Substitutions in a nanobody against a Bradyrhizobium mobilization protein

The target is a mobilization protein from Bradyrhizobium, or possibly one domain of it. Its site is mostly helical and mixes hydrophobic side chains with acidic and basic ones.

Target sequence: MTKAENRAAAKAWHDERMRQRAEDARAEAVAADLAELGRLRHYLVFGRKDGRADRDKLMNAIDDYVEEMTGDRTKLHAQGSSIGA

Starting nanobody: QLQLVESGGGLVQAGGSMRLSCAASGSISDYLMGWHRQAPGKQRELVAAIYNRALFYDDSVKGRFTISRDNTKNTVYLQMNSLKVEDTAVYYCARIATSPGEKDYWGQGTQVTVSS

Here is the predicted structure of the unmutated complex.
Amino acid sequence: MTKAENRAAAKAWHDERMRQRAEDARAEAVAADLAELGRLRHYLVFGRKDGRADRDKLMNAIDDYVEEMTGDRTKLHAQGSSIGA
Amino acid sequence: QLQLVESGGGLVQAGGSMRLSCAASGSISDYLMGWHRQAPGKQRELVAAIYNRALFYDDSVKGRFTISRDNTKNTVYLQMNSLKVEDTAVYYCARIATSPGEKDYWGQGTQVTVSS
């Protein structure tokens, strides 16, 4: 193998490892965000006494962010829901 | 006892821009911070909020307003562009409780008046 081919192979290997670390870091950040937003959404459902429009806007905004990050704006909706028939 | 002090409000013509600042007497980095507004005769409404990396905006201000923060200065900002007469309100900074046992903290408010 030429010297140029060896450098290209080493760079490709390094670039793939850096890409994987970045993807892992992003996934960890998203998971942390969802955990905190799940707690916030739960609190908004059960704990807020102030104006309902303010609560609803925050819940909608949380759901919009979750859709942006996961593709599923309802991902946090099932948490704590037990309205049965 | 956290204190929040808003500044930057005033009179501006429609189409103009204005930046509000909210100086906190303590850390804001791990908290839900928000800007709310109250027009005469209306209920206070959320305009924008920031929590960790998440940014939240009311539909009426998306694309025009930007919330940001500087954790080293314990300061939250609201950049308001393309202002409209309907943006006229008193704007309040808040640290919004995210769990039972936490307290909401509100600033005194700053008047924003948009003239046509």

Residues are numbered sequentially along each chain, not by an antibody scheme. Every structure and change in binding described here comes from computation, not measurement. Each round alters the parent sequence, meaning the best design so far, and is judged against it.

What the D30->K and A54->F variant does to predicted binding in round 1 is improve it greatly. In the binder's CDR2, alanine reaches only target Y65, whereas the phenylalanine ring also lies against target D33, E36 and L37. Nearby, binder N52 replaces Y51 as hydrogen-bond partner to target E36. Binder position 30 makes no lasting contact either way, so the ring is the likelier cause, though the pair is not separated. Both substitutions enter the parent sequence.

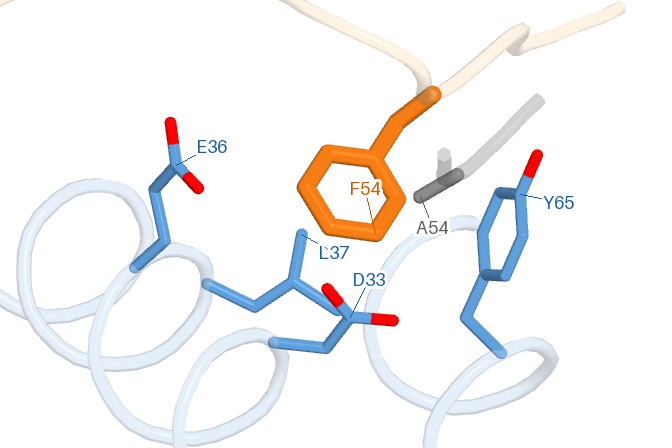
A54->F beside target D33, E36, L37 and Y65, with the old side chain gray, the new one orange and target residues blue. In every panel, a dashed line is a polar contact in that particular model; the description keeps to bonds found in a majority of the models.

In round 2, the Y51->V and F54->Y changes hurt predicted binding badly. The short valine hardly reaches target L40, on which Y51 rests. The new tyrosine hydrogen-bonds to target D33 but loses touch with E36. Lost packing at either position may outweigh the added bond, and the parent sequence stays.

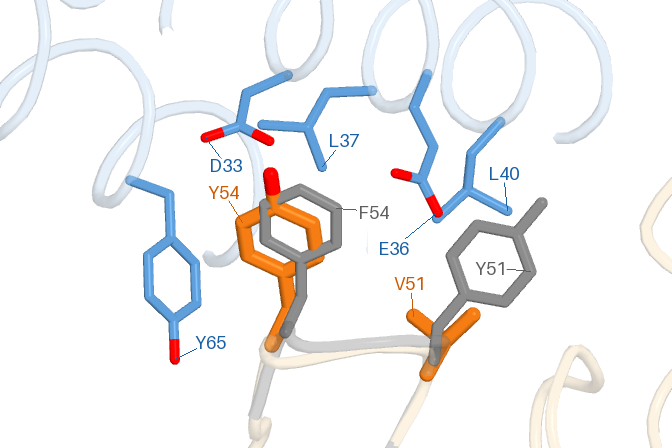
Y51->V and F54->Y with target D33, E36, L37, L40 and Y65.

Round 3 modifies the binder through F54->W and I96->S, and its computed affinity falls. Tryptophan keeps the phenylalanine's neighbours and adds a hydrogen bond to target Y65, while serine gives up a faint contact with target R48. Binder N52 also stops leaning on target E36. These small differences do not clearly explain the loss.

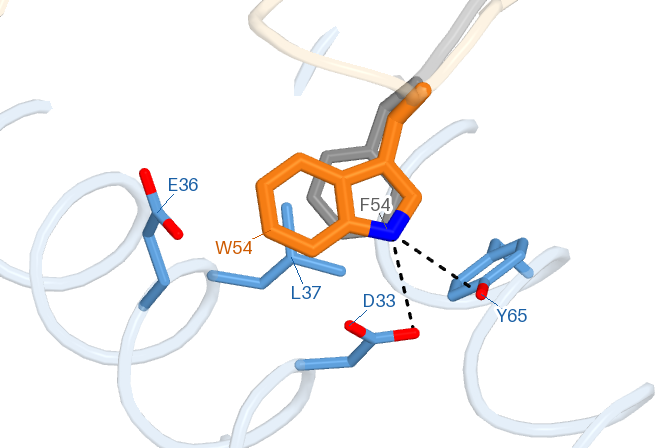
F54->W among target D33, E36, L37 and Y65.

Were the binder to take on F54->Y and S99->E, as in round 4, the expected result would be a loss of binding. Tyrosine again trades contact with target E36 for a hydrogen bond to D33, and binder position 99 only grazes target Y43 in either form. Suspicion falls on the added hydroxyl, since a polar group can be costly to bury.

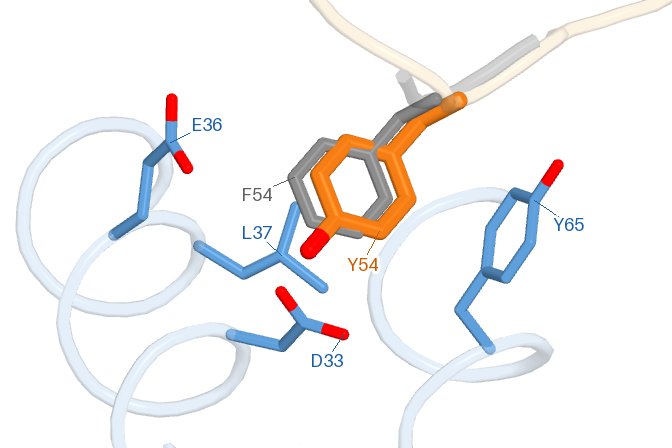
F54->Y among target D33, E36, L37 and Y65.

If Y51->L and N52->R are made, as in round 5, the binder is predicted to bind better. Leucine lies against target E36, where tyrosine meets L40. Arginine gives up asparagine's hydrogen bond to target E36, but stretches along A32, D33 and E36 and forms a salt bridge with D33. The pose shifts, costing binder E45 its salt bridge to target K57 and bringing F54 against target L58 and A61, surroundings that plausibly suit a nonpolar ring. Neither substitution can be credited alone, and both join the parent sequence.

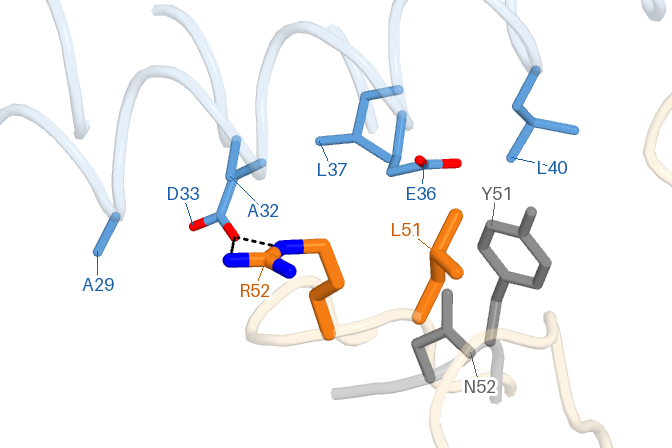
Y51->L and N52->R with target A29, A32, D33, E36, L37 and L40.

What R52->K and T98->V do to modelled binding in round 6 is reduce it sharply. Lysine still runs along target A32, D33 and E36, without the salt bridge, and valine meets target L40 as threonine does. Such modest contact changes leave the size of the drop unexplained.

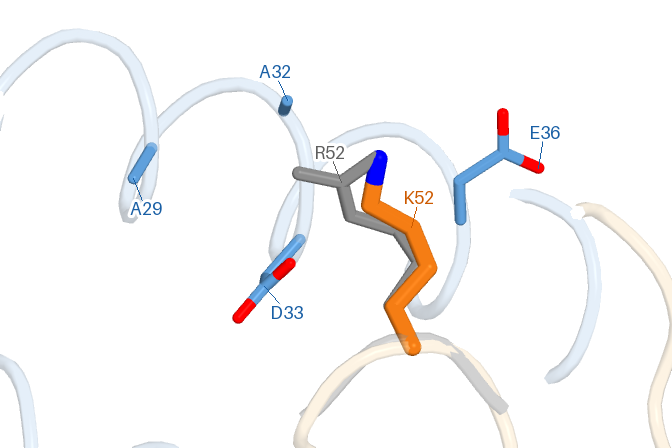
R52->K beside target A29, A32, D33 and E36.

The L32->D and R52->K changes of round 7 hurt predicted binding severely. In CDR1, leucine sits against target L40, which aspartate scarcely reaches, and a charge is probably a poor partner for that hydrophobic side chain. The pose also shifts, with the lysine leaving target A32 and D33, and binder F54 parting from target L58.

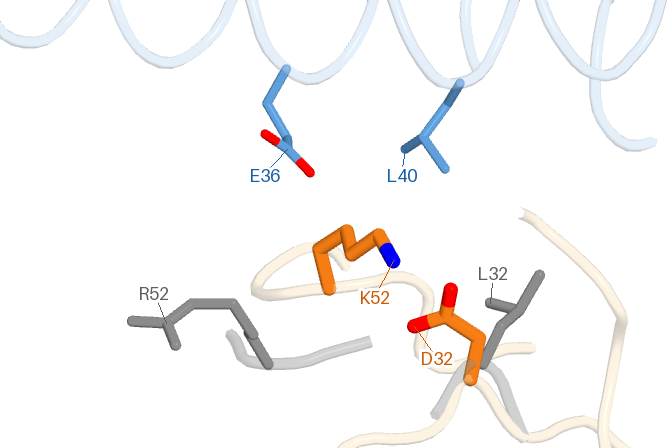
L32->D and R52->K near target E36 and L40, with the old binder laid onto the new pose.

It is through R53->K and D58->E that round 8 alters the binder, and its predicted affinity falls. Lysine still touches target D33 but loses arginine's salt bridge there and its contact with A29. Glutamate fails to keep aspartate's salt bridge to target K57. Both charges are conserved, which suggests that side-chain length and shape matter too.

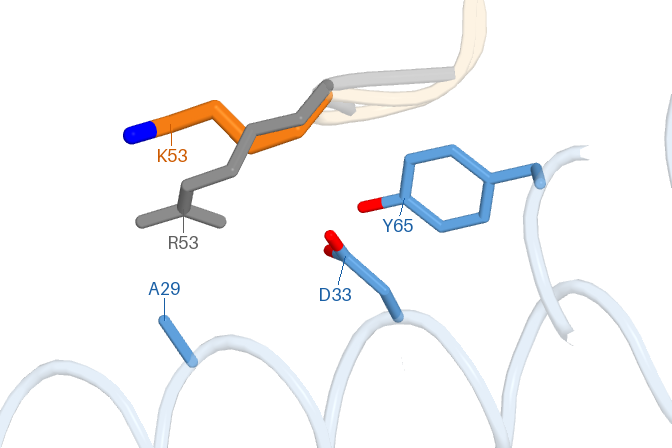
R53->K with target A29, D33 and Y65.

Were the binder to adopt F54->Y and S99->V, the round 9 pair, the result would be a large loss of computed binding. The parent's F54 nestles among target L37, L58, A61, I62 and Y65. Tyrosine hydrogen-bonds to target D33 and leaves L58, A61 and I62, as though its hydroxyl were unwelcome in that hydrophobic patch. Valine, like serine, merely brushes target Y43.

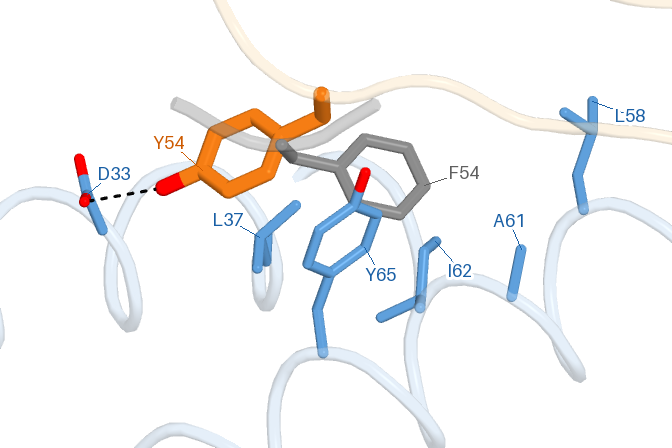
F54->Y with target D33, L37, L58, A61, I62 and Y65.

If R52->P and F54->Y are made, as in round 10, the binder is expected to bind far worse. Proline retains only a glancing contact with target E36 in place of arginine's long run along the helix, and it may also constrain the loop. Tyrosine again misses target L58, A61 and I62, so either substitution could be responsible.

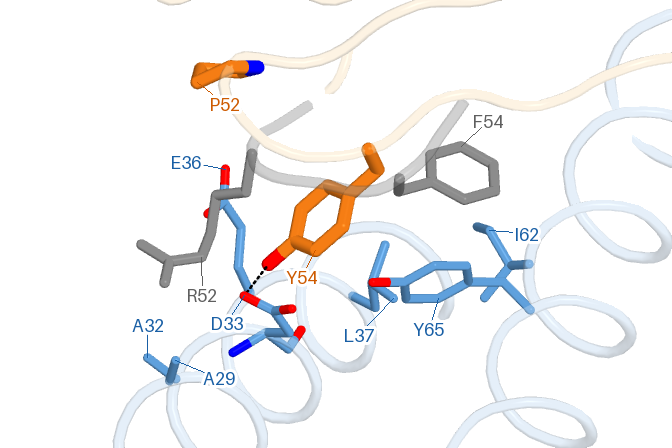
R52->P and F54->Y with target A29, A32, D33, E36, L37, I62 and Y65.

In round 11, what R52->E and R53->S do to predicted binding is reduce it. Both arginines lose their packing and their salt bridges to target D33. Serine offers that aspartate a hydrogen bond instead, while glutamate brings a negative charge close to it, which is presumably repulsive.

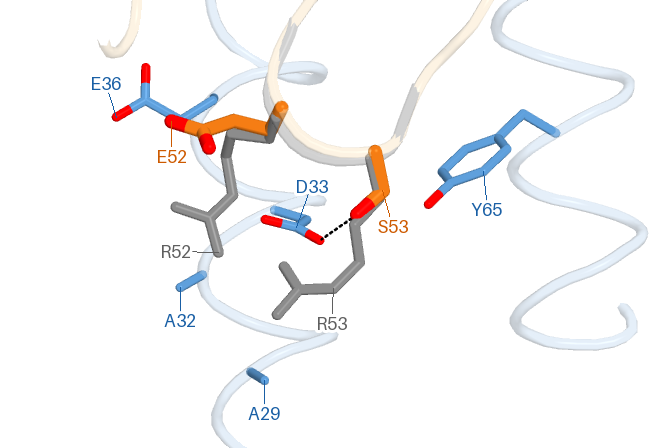
R52->E and R53->S with target A29, A32, D33, E36 and Y65.

The R52->L and F56->Y changes of round 12 are about neutral for modelled binding. Leucine covers target A32, D33 and E36 as arginine does, with no salt bridge, and tyrosine keeps phenylalanine's contacts with target K57, L58 and A61. A charge at binder position 52 thus looks dispensable, although a new salt bridge from binder E102 to target R39 may compensate. The parent sequence is retained.

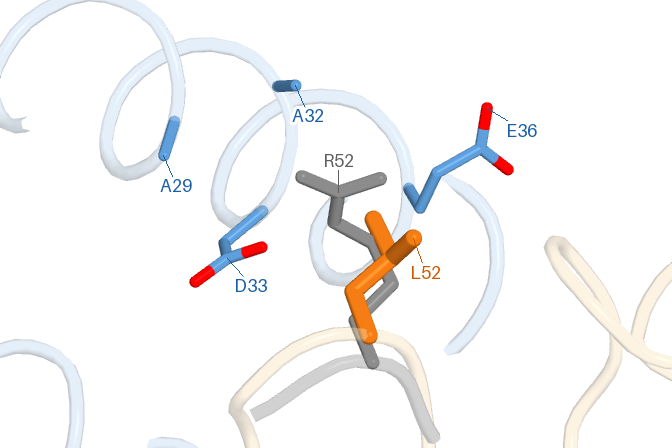
R52->L beside target A29, A32, D33 and E36.

Round 13 modifies the binder through F54->L and P100->F, and its predicted affinity falls steeply. Leucine keeps target L37, I62 and Y65 but falls short of L58 and A61. In CDR3, the new phenylalanine extends proline's contact with target Y43 to F46 and G47. An underfilled patch at binder position 54 is one reading, though removing the proline could carry its own cost.

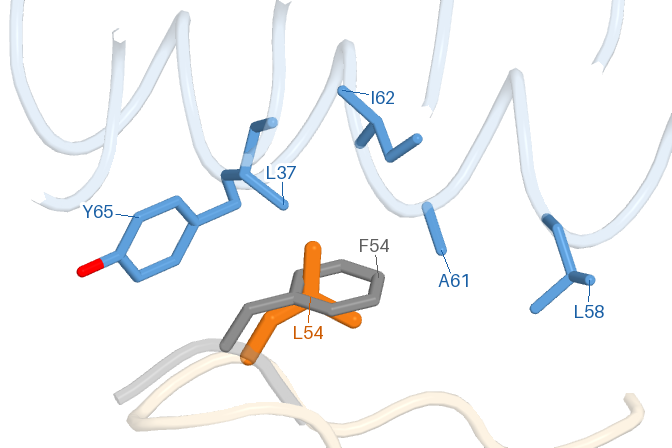
F54->L among target L37, L58, A61, I62 and Y65.

Were the binder to take on K30->R and R52->L, as in round 14, essentially no change in binding would be expected. The new arginine just skims target E36, where lysine has no stable contact. Leucine again preserves the contacts with target A32, D33 and E36, further suggesting that this salt bridge is optional. Neither substitution is kept.

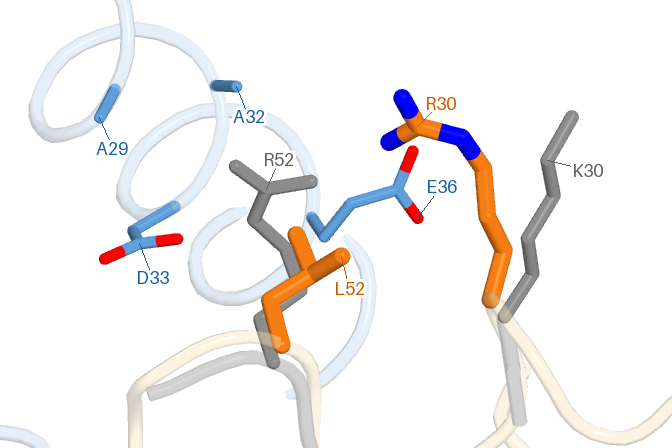
K30->R and R52->L with target A29, A32, D33 and E36.

If L32->M and D104->S are made, as in round 15, the binder is predicted to bind about equally well. Methionine keeps target L40 and also reaches L58. Serine loses aspartate's salt bridge to target R48 but removes a like charge near D50. These effects may cancel or may each be small, and the parent sequence stands.

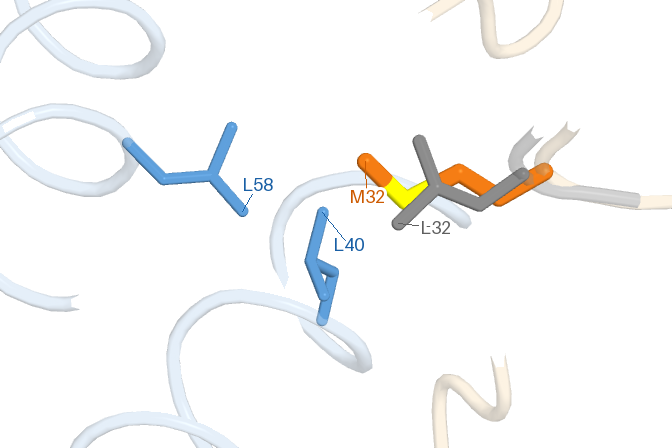
L32->M beside target L40 and L58.

What D58->A and S99->Y do to computed binding in round 16 is essentially nothing. Alanine drops the salt bridge to target K57, and tyrosine adds only a light touch on target R39 to serine's on Y43. That bridge appears to matter little, so its loss is unlikely to explain round 8 alone. Neither substitution is carried forward.

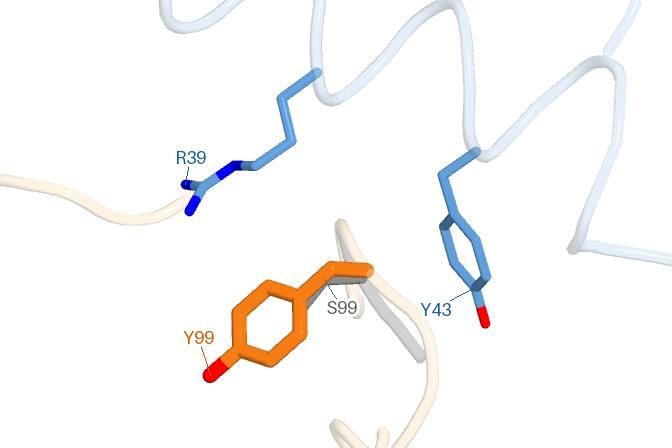
S99->Y near target R39 and Y43.

The R53->K and D104->E changes of round 17 hurt predicted binding greatly. Lysine keeps a salt bridge to target D33 but loses arginine's close fit against A29 and D33, and binder R52 comes away from target E36. Glutamate still pairs with target R48. Together with round 8, this hints that arginine's shape matters at position 53, though it is never tested alone.

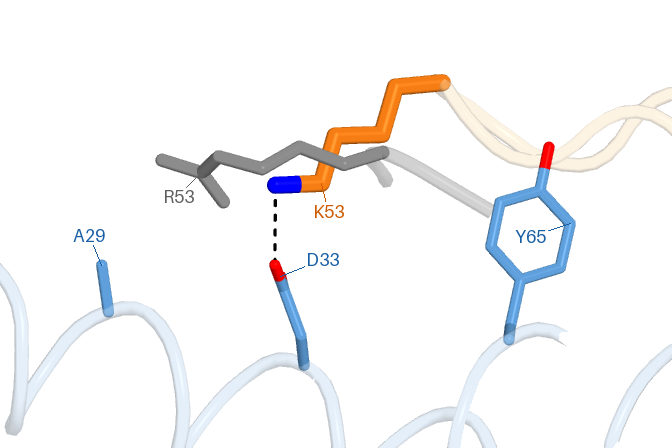
R53->K beside target A29, D33 and Y65.

The best design overall is the round 5 sequence, carrying D30->K, Y51->L, N52->R and A54->F. It is predicted to bind far better than the starting nanobody, with moderate confidence in the modelled interface.

Final sequence: QLQLVESGGGLVQAGGSMRLSCAASGSISKYLMGWHRQAPGKQRELVAAILRRFLFYDDSVKGRFTISRDNTKNTVYLQMNSLKVEDTAVYYCARIATSPGEKDYWGQGTQVTVSS

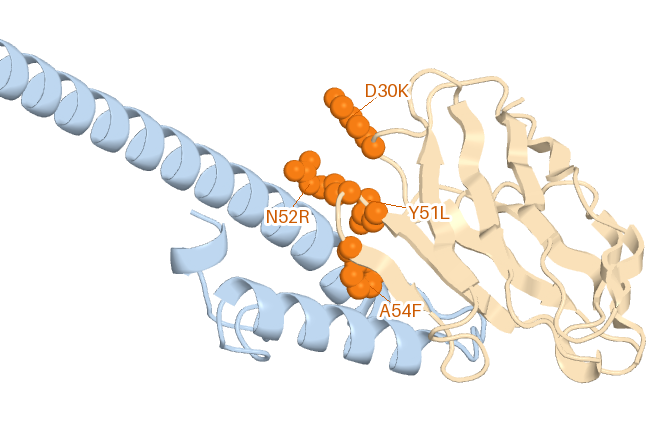
The whole final complex, with the target pale blue, the binder pale orange and side chains that differ from the start as orange spheres.

The predictions favor an interface built around the binder's CDR2. At position 54 they favor phenylalanine, set among target L37, L58, A61, I62 and Y65, with an aromatic ring at binder position 56 alongside. Facing the acidic stretch around target D33 and E36, they favor arginine at binder position 53 and either arginine or leucine at 52, accompanied in the best design by leucine at 51. Binder position 32 suits leucine or methionine against target L40. Elsewhere, binder L46, T98 and P100 meet target L58, L40 and Y43 respectively, while the salt bridges from binder D58 and D104 appear expendable.

Because the substitutions come in pairs, the cautions are inferences. The predictions disfavor designs with tyrosine, tryptophan or leucine at binder position 54, lysine, proline or glutamate at 52, lysine or serine at 53, or aspartate at 32. On this target they generally favor preserving close side-chain packing over trading it for a hydrogen bond or merely conserving a charge.